Minibinder substitutions against threonylcarbamoyl-AMP synthase from Betaproteobacteria

Target sequence: MRSNLHRWLNQGGLIAYATESCFGLGCDPRNAKAIQKLLQLKQRDAAKGLILIGHNAKQLAPFIAPLTPQLSHKMRQAWPAAHTWLVPASPRCPPALTGGRNTIAVRVPALQSTRNLCQLAGMALISTSANISGQKSIKTYIACVRQFSGKVRVIHGKIGHWRRPSRIQDLLTNQIIRK

Starting binder: DEELDELLRRFRRLARRLPDDPYVQEMLAYLEAKYREIREDGSGDVAEVVRYARHYIAFARRILRRARRR

Modelled complex:
Amino acid sequence: MRSNLHRWLNQGGLIAYATESCFGLGCDPRNAKAIQKLLQLKQRDAAKGLILIGHNAKQLAPFIAPLTPQLSHKMRQAWPAAHTWLVPASPRCPPALTGGRNTIAVRVPALQSTRNLCQLAGMALISTSANISGQKSIKTYIACVRQFSGKVRVIHGKIGHWRRPSRIQDLLTNQIIRK
Amino acid sequence: DEELDELLRRFRRLARRLPDDPYVQEMLAYLEAKYREIREDGSGDVAEVVRYARHYIAFARRILRRARRR
Repeated sequence: MRSNLHRWLNQGGLIAYATESCFGLGCDPRNAKAIQKLLQLKQRDAAKGLILIGHNAKQLAPFIAPLTPQLSHKMRQAWPAAHTWLVPASPRCPPALTGGRNTIAVRVPALQSTRNLCQLAGMALISTSANISGQKSIKTYIACVRQFSGKVRVIHGKIGHWRRPSRIQDLLTNQIIRK
Repeated sequence: DEELDELLRRFRRLARRLPDDPYVQEMLAYLEAKYREIREDGSGDVAEVVRYARHYIAFARRILRRARRR
């Protein structure tokens, strides 16, 4: 059974929702027009790329190039967590998702309510902080409504207890991009 | 299998052009190990390894195309 949320996203709708440390903006990662709306709303350079989140690794799989079995196991063992892996991107990833790079940032988030949202959506979701680029992160539902009411569906919820965004690390090299 | 032999030769050529790309080198190591298993033990899923090889070739080609642009 498809949810109301699923239909909204499939039609190119934007959402704002709670994550580990702040509210995020998201949309259907396969919908190029939705991604462009999200980037414009946030005033974000497409070259910076975006994070993709999912309920589980299976939701993320279409966006990831086939990993060796050892790397696939390593990736899955870290999750759920406030830990984002950089992995080789599938050719199905739109350029805005990868920022033109050959890798994509992916996470199964530590916050259960965020994983539940991905499950209800029936799809992986784009995730980026909800603030306008250069402004402070947004940490409450009410602040998100004030900022984005009208064209963004703001999902009720509370952020998690993490003070900082997720760690970002390259899956193969172990290079830490963001502590 | 002649298809696997050709795909592996093709990927080796691409990987030589990308000696410092850690994912390409990891893909090469995986394919070489699987090729040895198939040839030496007669074991392994040849169709699966062919599928990986095709994906890995496409990945390496994308990297090389980007390098030529800028």

All structures and effects described here are computational predictions, and no binding has been measured.

1. Arg66Asn is predicted to be on par with the parent (the best design so far, here the starting one). In binder helix 3, Arg66 lies against target Gly100, Arg101 and Asn102 and hydrogen-bonds to each. The shorter asparagine keeps only a hydrogen bond to Asn102, so the arginine's extra reach seems to add little. The substitution is not carried forward.

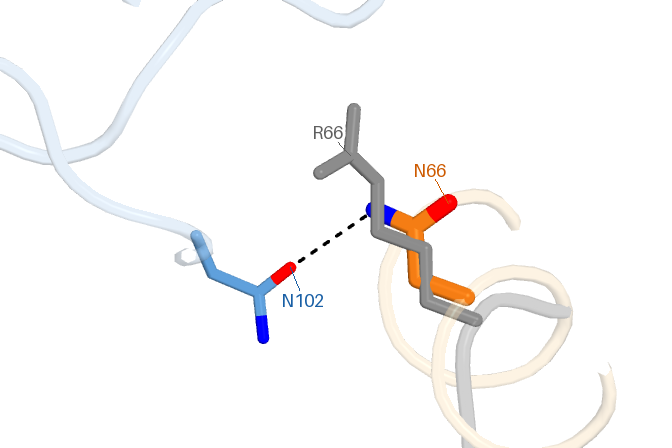
Arg66Asn beside target Asn102, with the old side chain in gray, the new one in orange and target residues in blue. Each close-up shows one of several predicted models, with close polar atoms joined by dashes; the text follows the consensus of the predictions, so the two can differ.

2. Predicted binding by Ala67Leu resembles that of the parent, which stays. Neither side chain makes lasting contact with the target from this spot in helix 3. Elsewhere, binder Tyr52 moves from target Pro66 to Pro69, binder Phe59 gains target Ala65, and binder Pro22 leaves target Leu172 and Thr173, with no evident net benefit.

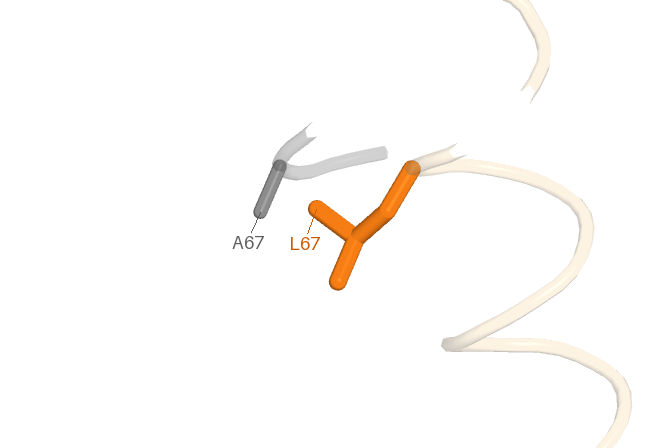
Ala67Leu, with no target residue near enough to show.

3. Phe59Leu is classed as affinity-reducing in the prediction and is dropped. Phe59, in helix 3, rests against target Pro88 and Asn102, whereas the leucine mutant cannot be placed reliably on the target. Leucine is also hydrophobic, so the loss may reflect the missing flat ring, a shape that stacks well against proline.

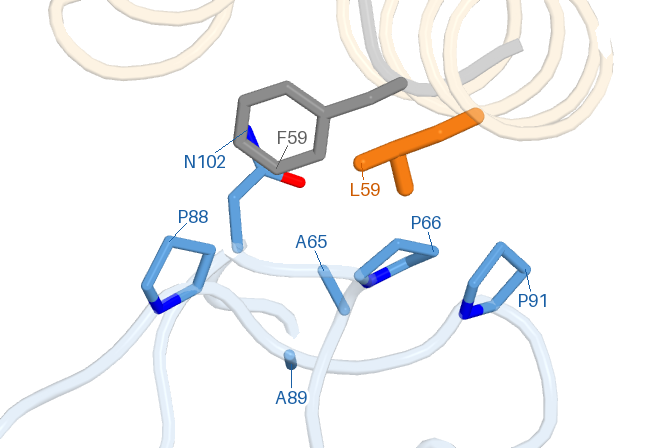
Phe59Leu among target Ala65, Pro66, Pro88, Ala89, Pro91 and Asn102.

4. Asp21His+Arg66Asn is expected to gain affinity and becomes the parent. Asp21, in a binder loop, has no regular target partner, while histidine grazes target Asn102. Asn66 gives up the arginine's contacts and hydrogen-bonds to the backbone of target Pro91. The binder shifts: Tyr23, in its helix 2, loses a hydrogen bond to the target Leu86 backbone, settles against target Ala65 and Pro66, and bonds to the Pro66 backbone. Binder Pro22 draws back from target Leu172 and Thr173. Since Arg66Asn alone is neutral, His21 appears to matter, by itself or together with Asn66.

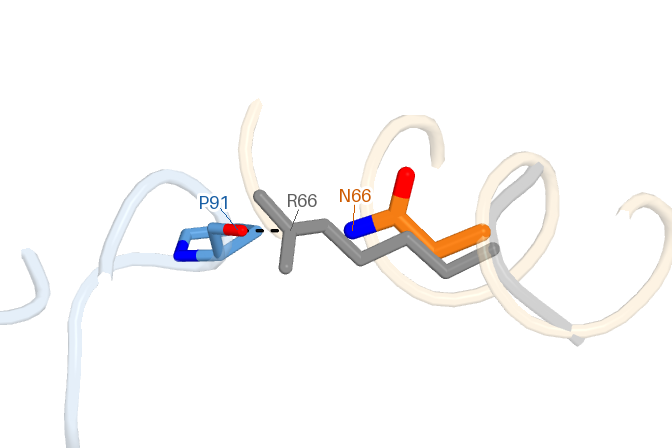
The Arg66Asn substitution of the double mutant, beside target Pro91.

5. Relative to the parent, Glu26Ile+Phe59Tyr is predicted to bind far worse, and it is set aside. In the parent, Glu26 of helix 2 brushes target Leu71, and Phe59 covers target Ala65, Pro66 and Pro91. The mutant yields no dependable complex, so there are no new contacts to compare, and this result cannot assign the loss to either substitution.

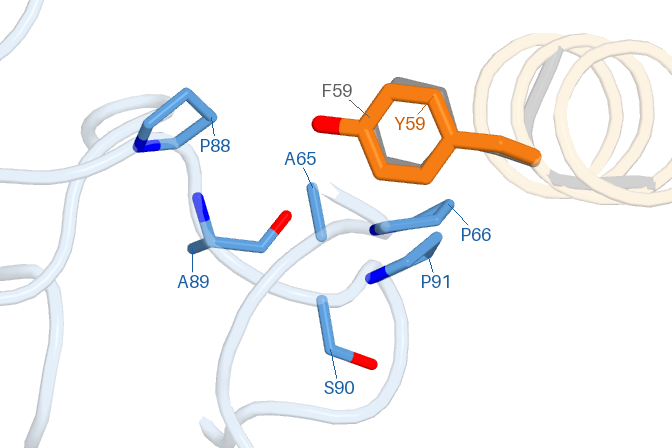
Phe59Tyr from the double mutant, overlaid on the parent's pose near target Ala65, Pro66 and Pro88 through Pro91.

6. Pro22Lys is modelled as binding about as tightly as the parent, which is retained. Proline and lysine both just reach target Leu172 from helix 2. That a rigid ring and a flexible, charged chain do equally well suggests this position contributes little in the shifted pose.

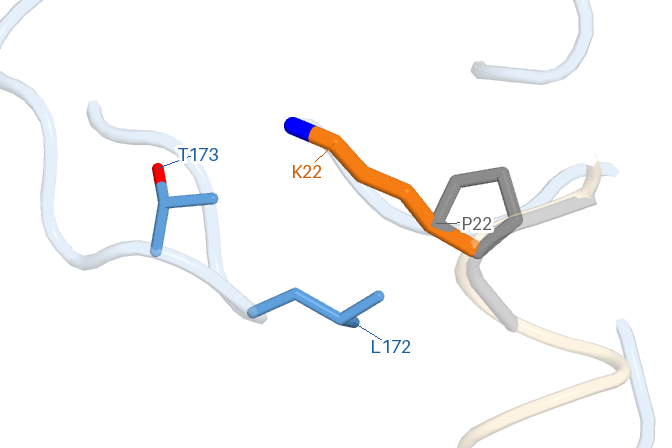
Pro22Lys near target Leu172 and Thr173.

7. Computed binding by Phe59Met trails that of the parent, so Phe59 stays. Methionine still meets target Ala65 and Pro91 but misses Pro66. Binder Tyr23 also loses target Leu67, Leu71 and its hydrogen bond to the Thr68 backbone. As with leucine, hydrophobicity seems insufficient: the ring may both span the target prolines and help hold Tyr23 in place.

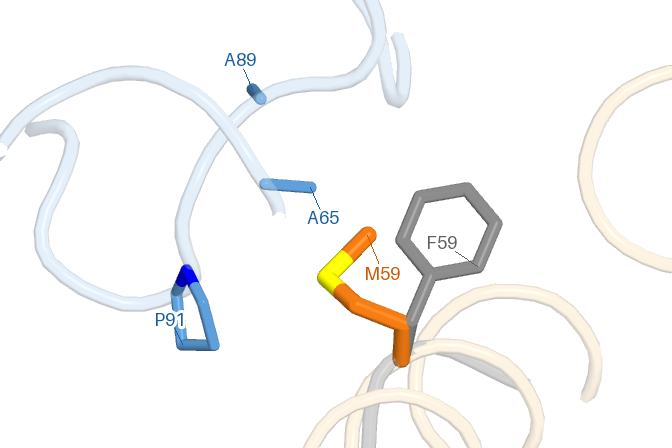
Phe59Met with target Ala65, Ala89 and Pro91.

8. The prediction classes His21Ser as affinity-reducing, and His21 is kept. Serine loses the light touch on target Asn102, and the binder shifts. Its Tyr23 leaves target Ala65 and Pro66 and hydrogen-bonds to target Asp170 and the backbones of Leu86 and Leu172, much as in the starting design. His21 therefore seems to favor the newer pose, although its slight contact does not explain how.

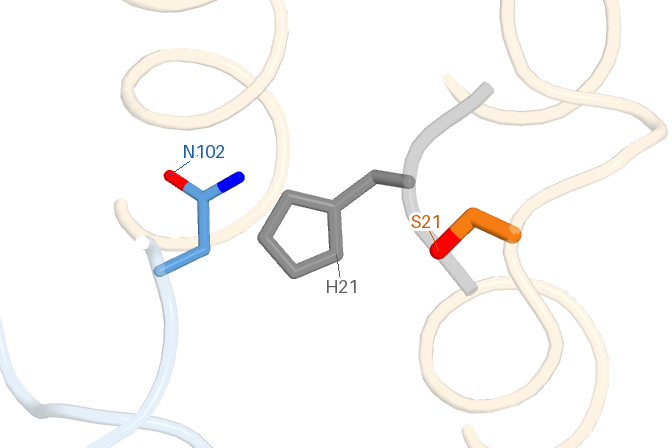
His21Ser near target Asn102.

9. His55Ala is expected to gain affinity and takes over as the parent. Both side chains contact target Pro66 from helix 3, so the contacts alone do not account for the gain. Removing the bulky, polar imidazole may ease the fit beside the proline, and alanine is also a better helix former.

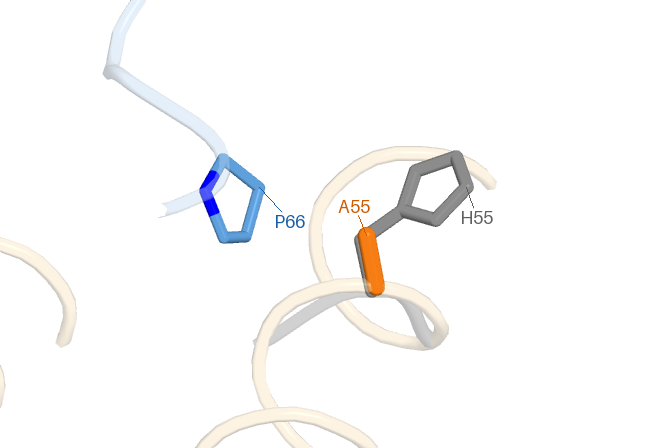
His55Ala against target Pro66.

10. Glu26Ile is predicted to bind better than the parent and is carried forward. The glutamate only skims target Leu71, whereas isoleucine packs against target Leu172. A nonpolar side chain plausibly suits these leucines better than a charged one, enough to outweigh the loss of a hydrogen bond from binder Tyr23 to the target Leu67 backbone. Ile26 is thus not harmful in every setting, despite mutant 5.

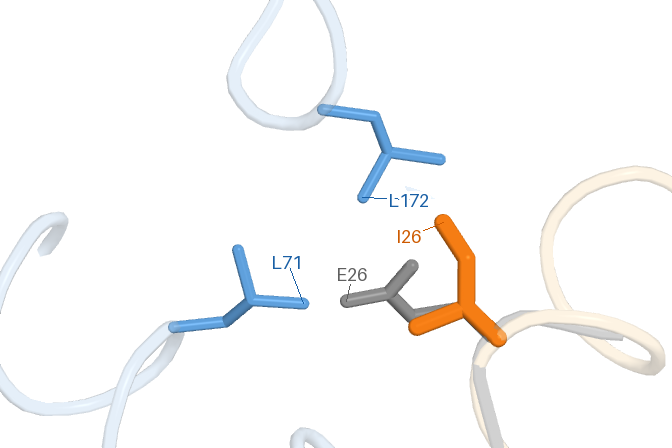
Glu26Ile with target Leu71 and Leu172.

11. Phe59Tyr comes out level with the parent in predicted binding and is not adopted. Tyrosine covers the same target Ala65, Pro66 and Pro91, consistent with the ring being what counts. This design differs from mutant 5 only in having Ala55 in place of His55. One possibility is that histidine, a helical turn away, leaves too little room for the added hydroxyl.

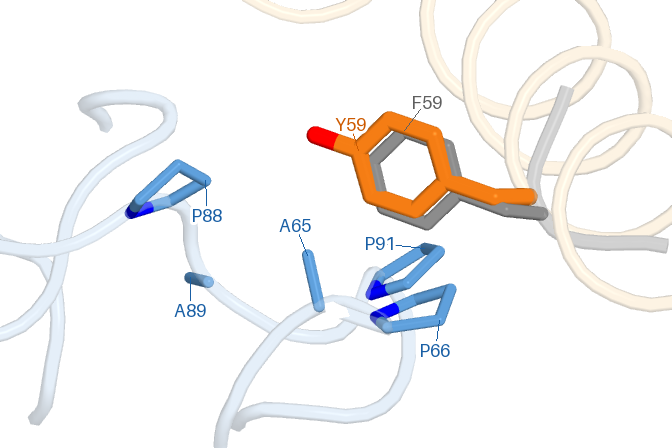
Phe59Tyr among target Ala65, Pro66, Pro88, Ala89 and Pro91.

12. Modelled binding by Ala55Glu resembles that of the parent, and alanine stays. Glutamate makes only marginal contact with target Pro66, where alanine sits snugly. With a longer, charged residue tolerated, the gain in mutant 9 probably owes more to losing histidine than to small size. Glutamate, like alanine, is also comfortable in a helix.

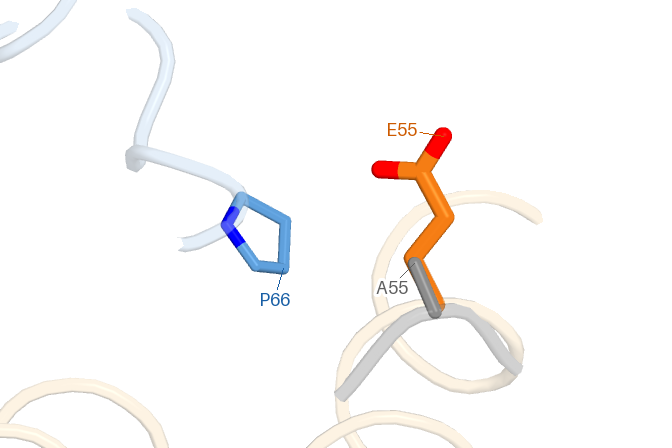
Ala55Glu beside target Pro66.

13. Ile63Glu is classed as likely to reduce affinity in the prediction and is discarded. Ile63, in helix 3, lies against target Pro91; glutamate loses that contact and only grazes target Asn102. The probable cost is the loss of nonpolar cover for the proline, with no good partner for the new charge.

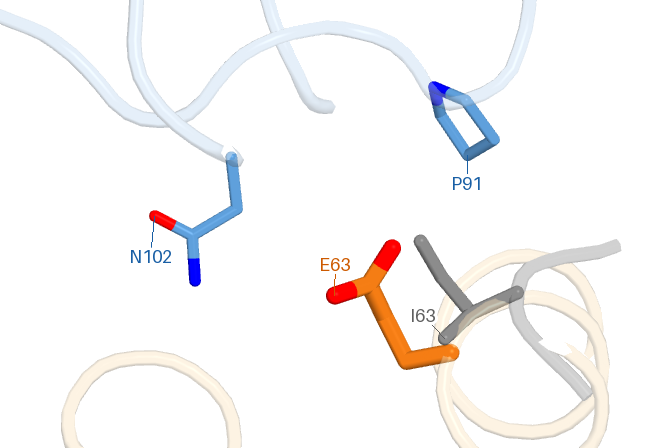
Ile63Glu with target Pro91 and Asn102.

14. Tyr23Arg is expected to lose a great deal of affinity, and the parent stands. Tyr23 nestles among target Ala65, Pro66, Leu67, Leu71, Pro88 and Leu172 and hydrogen-bonds to the backbones of Pro66 and Thr68. With arginine, no trustworthy binding pose emerges. Arginine can donate hydrogen bonds, but its flexible, charged chain is presumably a poor replacement for a ring in this largely nonpolar pocket.

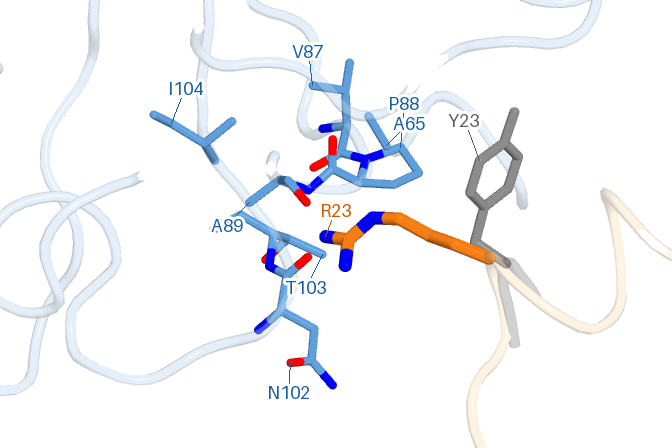
Tyr23Arg overlaid on the parent's pose, near target Ala65, Val87 through Ala89 and Asn102 through Ile104.

15. Relative to the parent, Tyr56Phe is predicted to bind better, and it becomes the new parent. Either ring rests on target Pro66 from helix 3, so the contacts offer no direct explanation. The tyrosine hydroxyl has no hydrogen bond to the target, and removing it may spare the cost of partly burying an unpaired polar group.

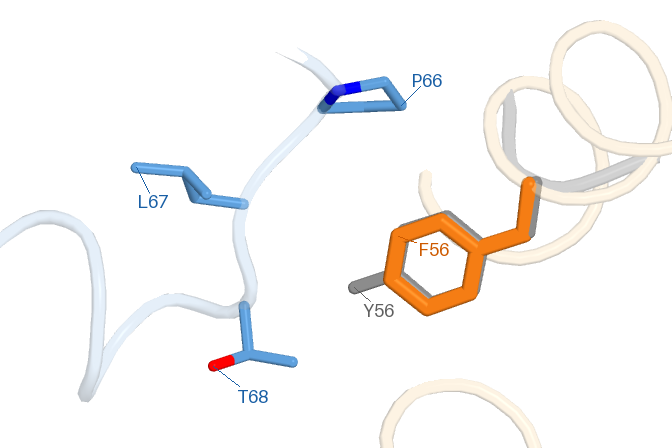
Tyr56Phe beside target Pro66, Leu67 and Thr68.

16. Tyr30Leu is modelled as much looser than the parent and is dropped. From helix 2, Tyr30 covers target Thr68 and Pro69 at the start of a target helix, while leucine scarcely reaches Thr68. Binder His21 gains packing against target Asn102, but binder Tyr23 loses target Pro66, Leu67 and its bond to the Thr68 backbone. The ring at position 30 seems to steady the central contacts as well as supply its own.

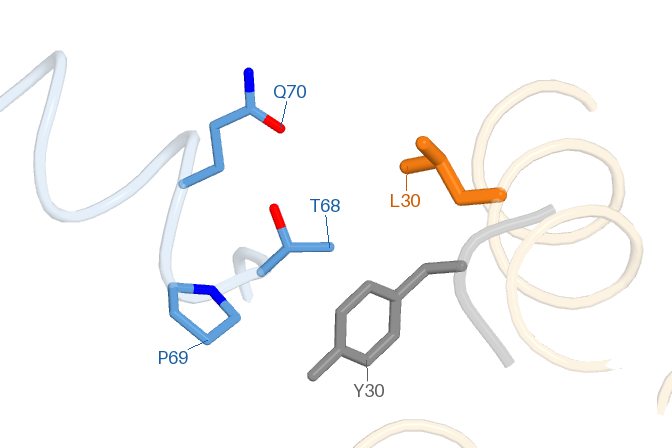
Tyr30Leu with target Thr68, Pro69 and Gln70.

17. Predicted binding by Tyr30Ser+Phe56Leu falls far behind that of the parent, and neither substitution is kept. Leu56 maintains contact with target Pro66, but Ser30 loses target Pro69 and only skims Thr68. Binder Tyr23 leaves target Ala65 and Pro66 for Asn102 and Thr103, and binder Pro22 also meets Asn102. The likeness to mutant 16 points toward position 30, though a share for Phe56Leu cannot be excluded.

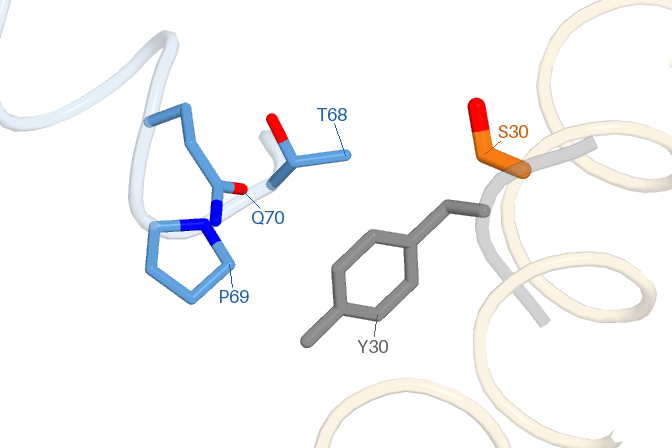
The Tyr30Ser substitution of the double mutant, near target Thr68, Pro69 and Gln70.

18. Tyr30Ile is classed as strongly affinity-reducing in the prediction, leaving the parent unchanged. In place of the tyrosine's hold on target Thr68 and Pro69, there is no reliable placement of the binder at all. Like leucine and serine, isoleucine probably lacks the reach and flat face needed to cover Pro69.

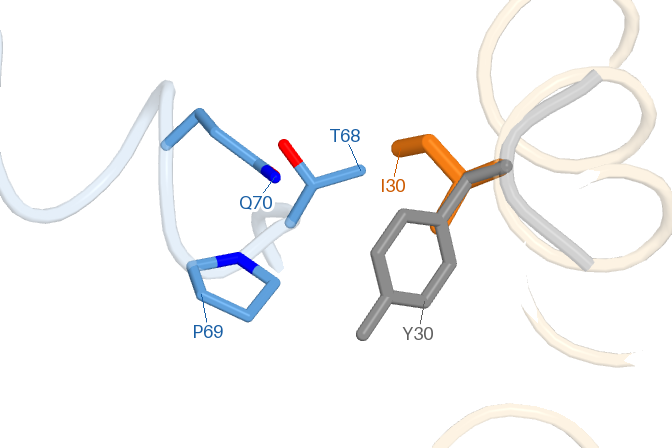
Tyr30Ile overlaid on the parent's pose, beside target Thr68, Pro69 and Gln70.

The best design overall is mutant 15, which carries Asp21His+Glu26Ile+His55Ala+Tyr56Phe+Arg66Asn. It is predicted to bind far better than the starting design, and its interface is modelled with confidence.

Final binder: DEELDELLRRFRRLARRLPDHPYVQIMLAYLEAKYREIREDGSGDVAEVVRYARAFIAFARRILRNARRR

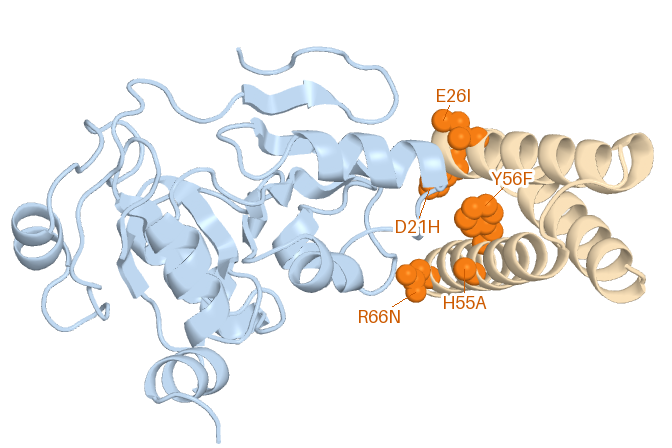
The whole final complex, with the target in pale blue, the binder in pale orange and side chains that differ from the start as orange spheres.

The predictions favor a binder that lays aromatic rings over the target's proline-rich surface, formed by Ala65 through Leu71, Pro88 and Pro91, with Leu172 alongside. Three binder positions carry the interface. Tyr23 fills the nonpolar pocket and hydrogen-bonds to the target backbone, Tyr30 covers target Thr68 and Pro69, and Phe59 spans target Ala65, Pro66 and Pro91. Tyrosine serves equally at 59 when Ala55 and Ile26 are present.

Around these, the predictions favor nonpolar binder side chains: Ile26 against target Leu172, Phe56 against target Pro66 and Ile63 against target Pro91. Binder position 55 accepts alanine or glutamate, and His21, tested alongside Asn66, appears to support the preferred pose. Binder positions 22 and 67 are indifferent to the substitutions tried. The changes to avoid, on these predictions, are non-aromatic residues at binder positions 23, 30 and 59, glutamate at 26 or 63, histidine at 55 and serine at 21.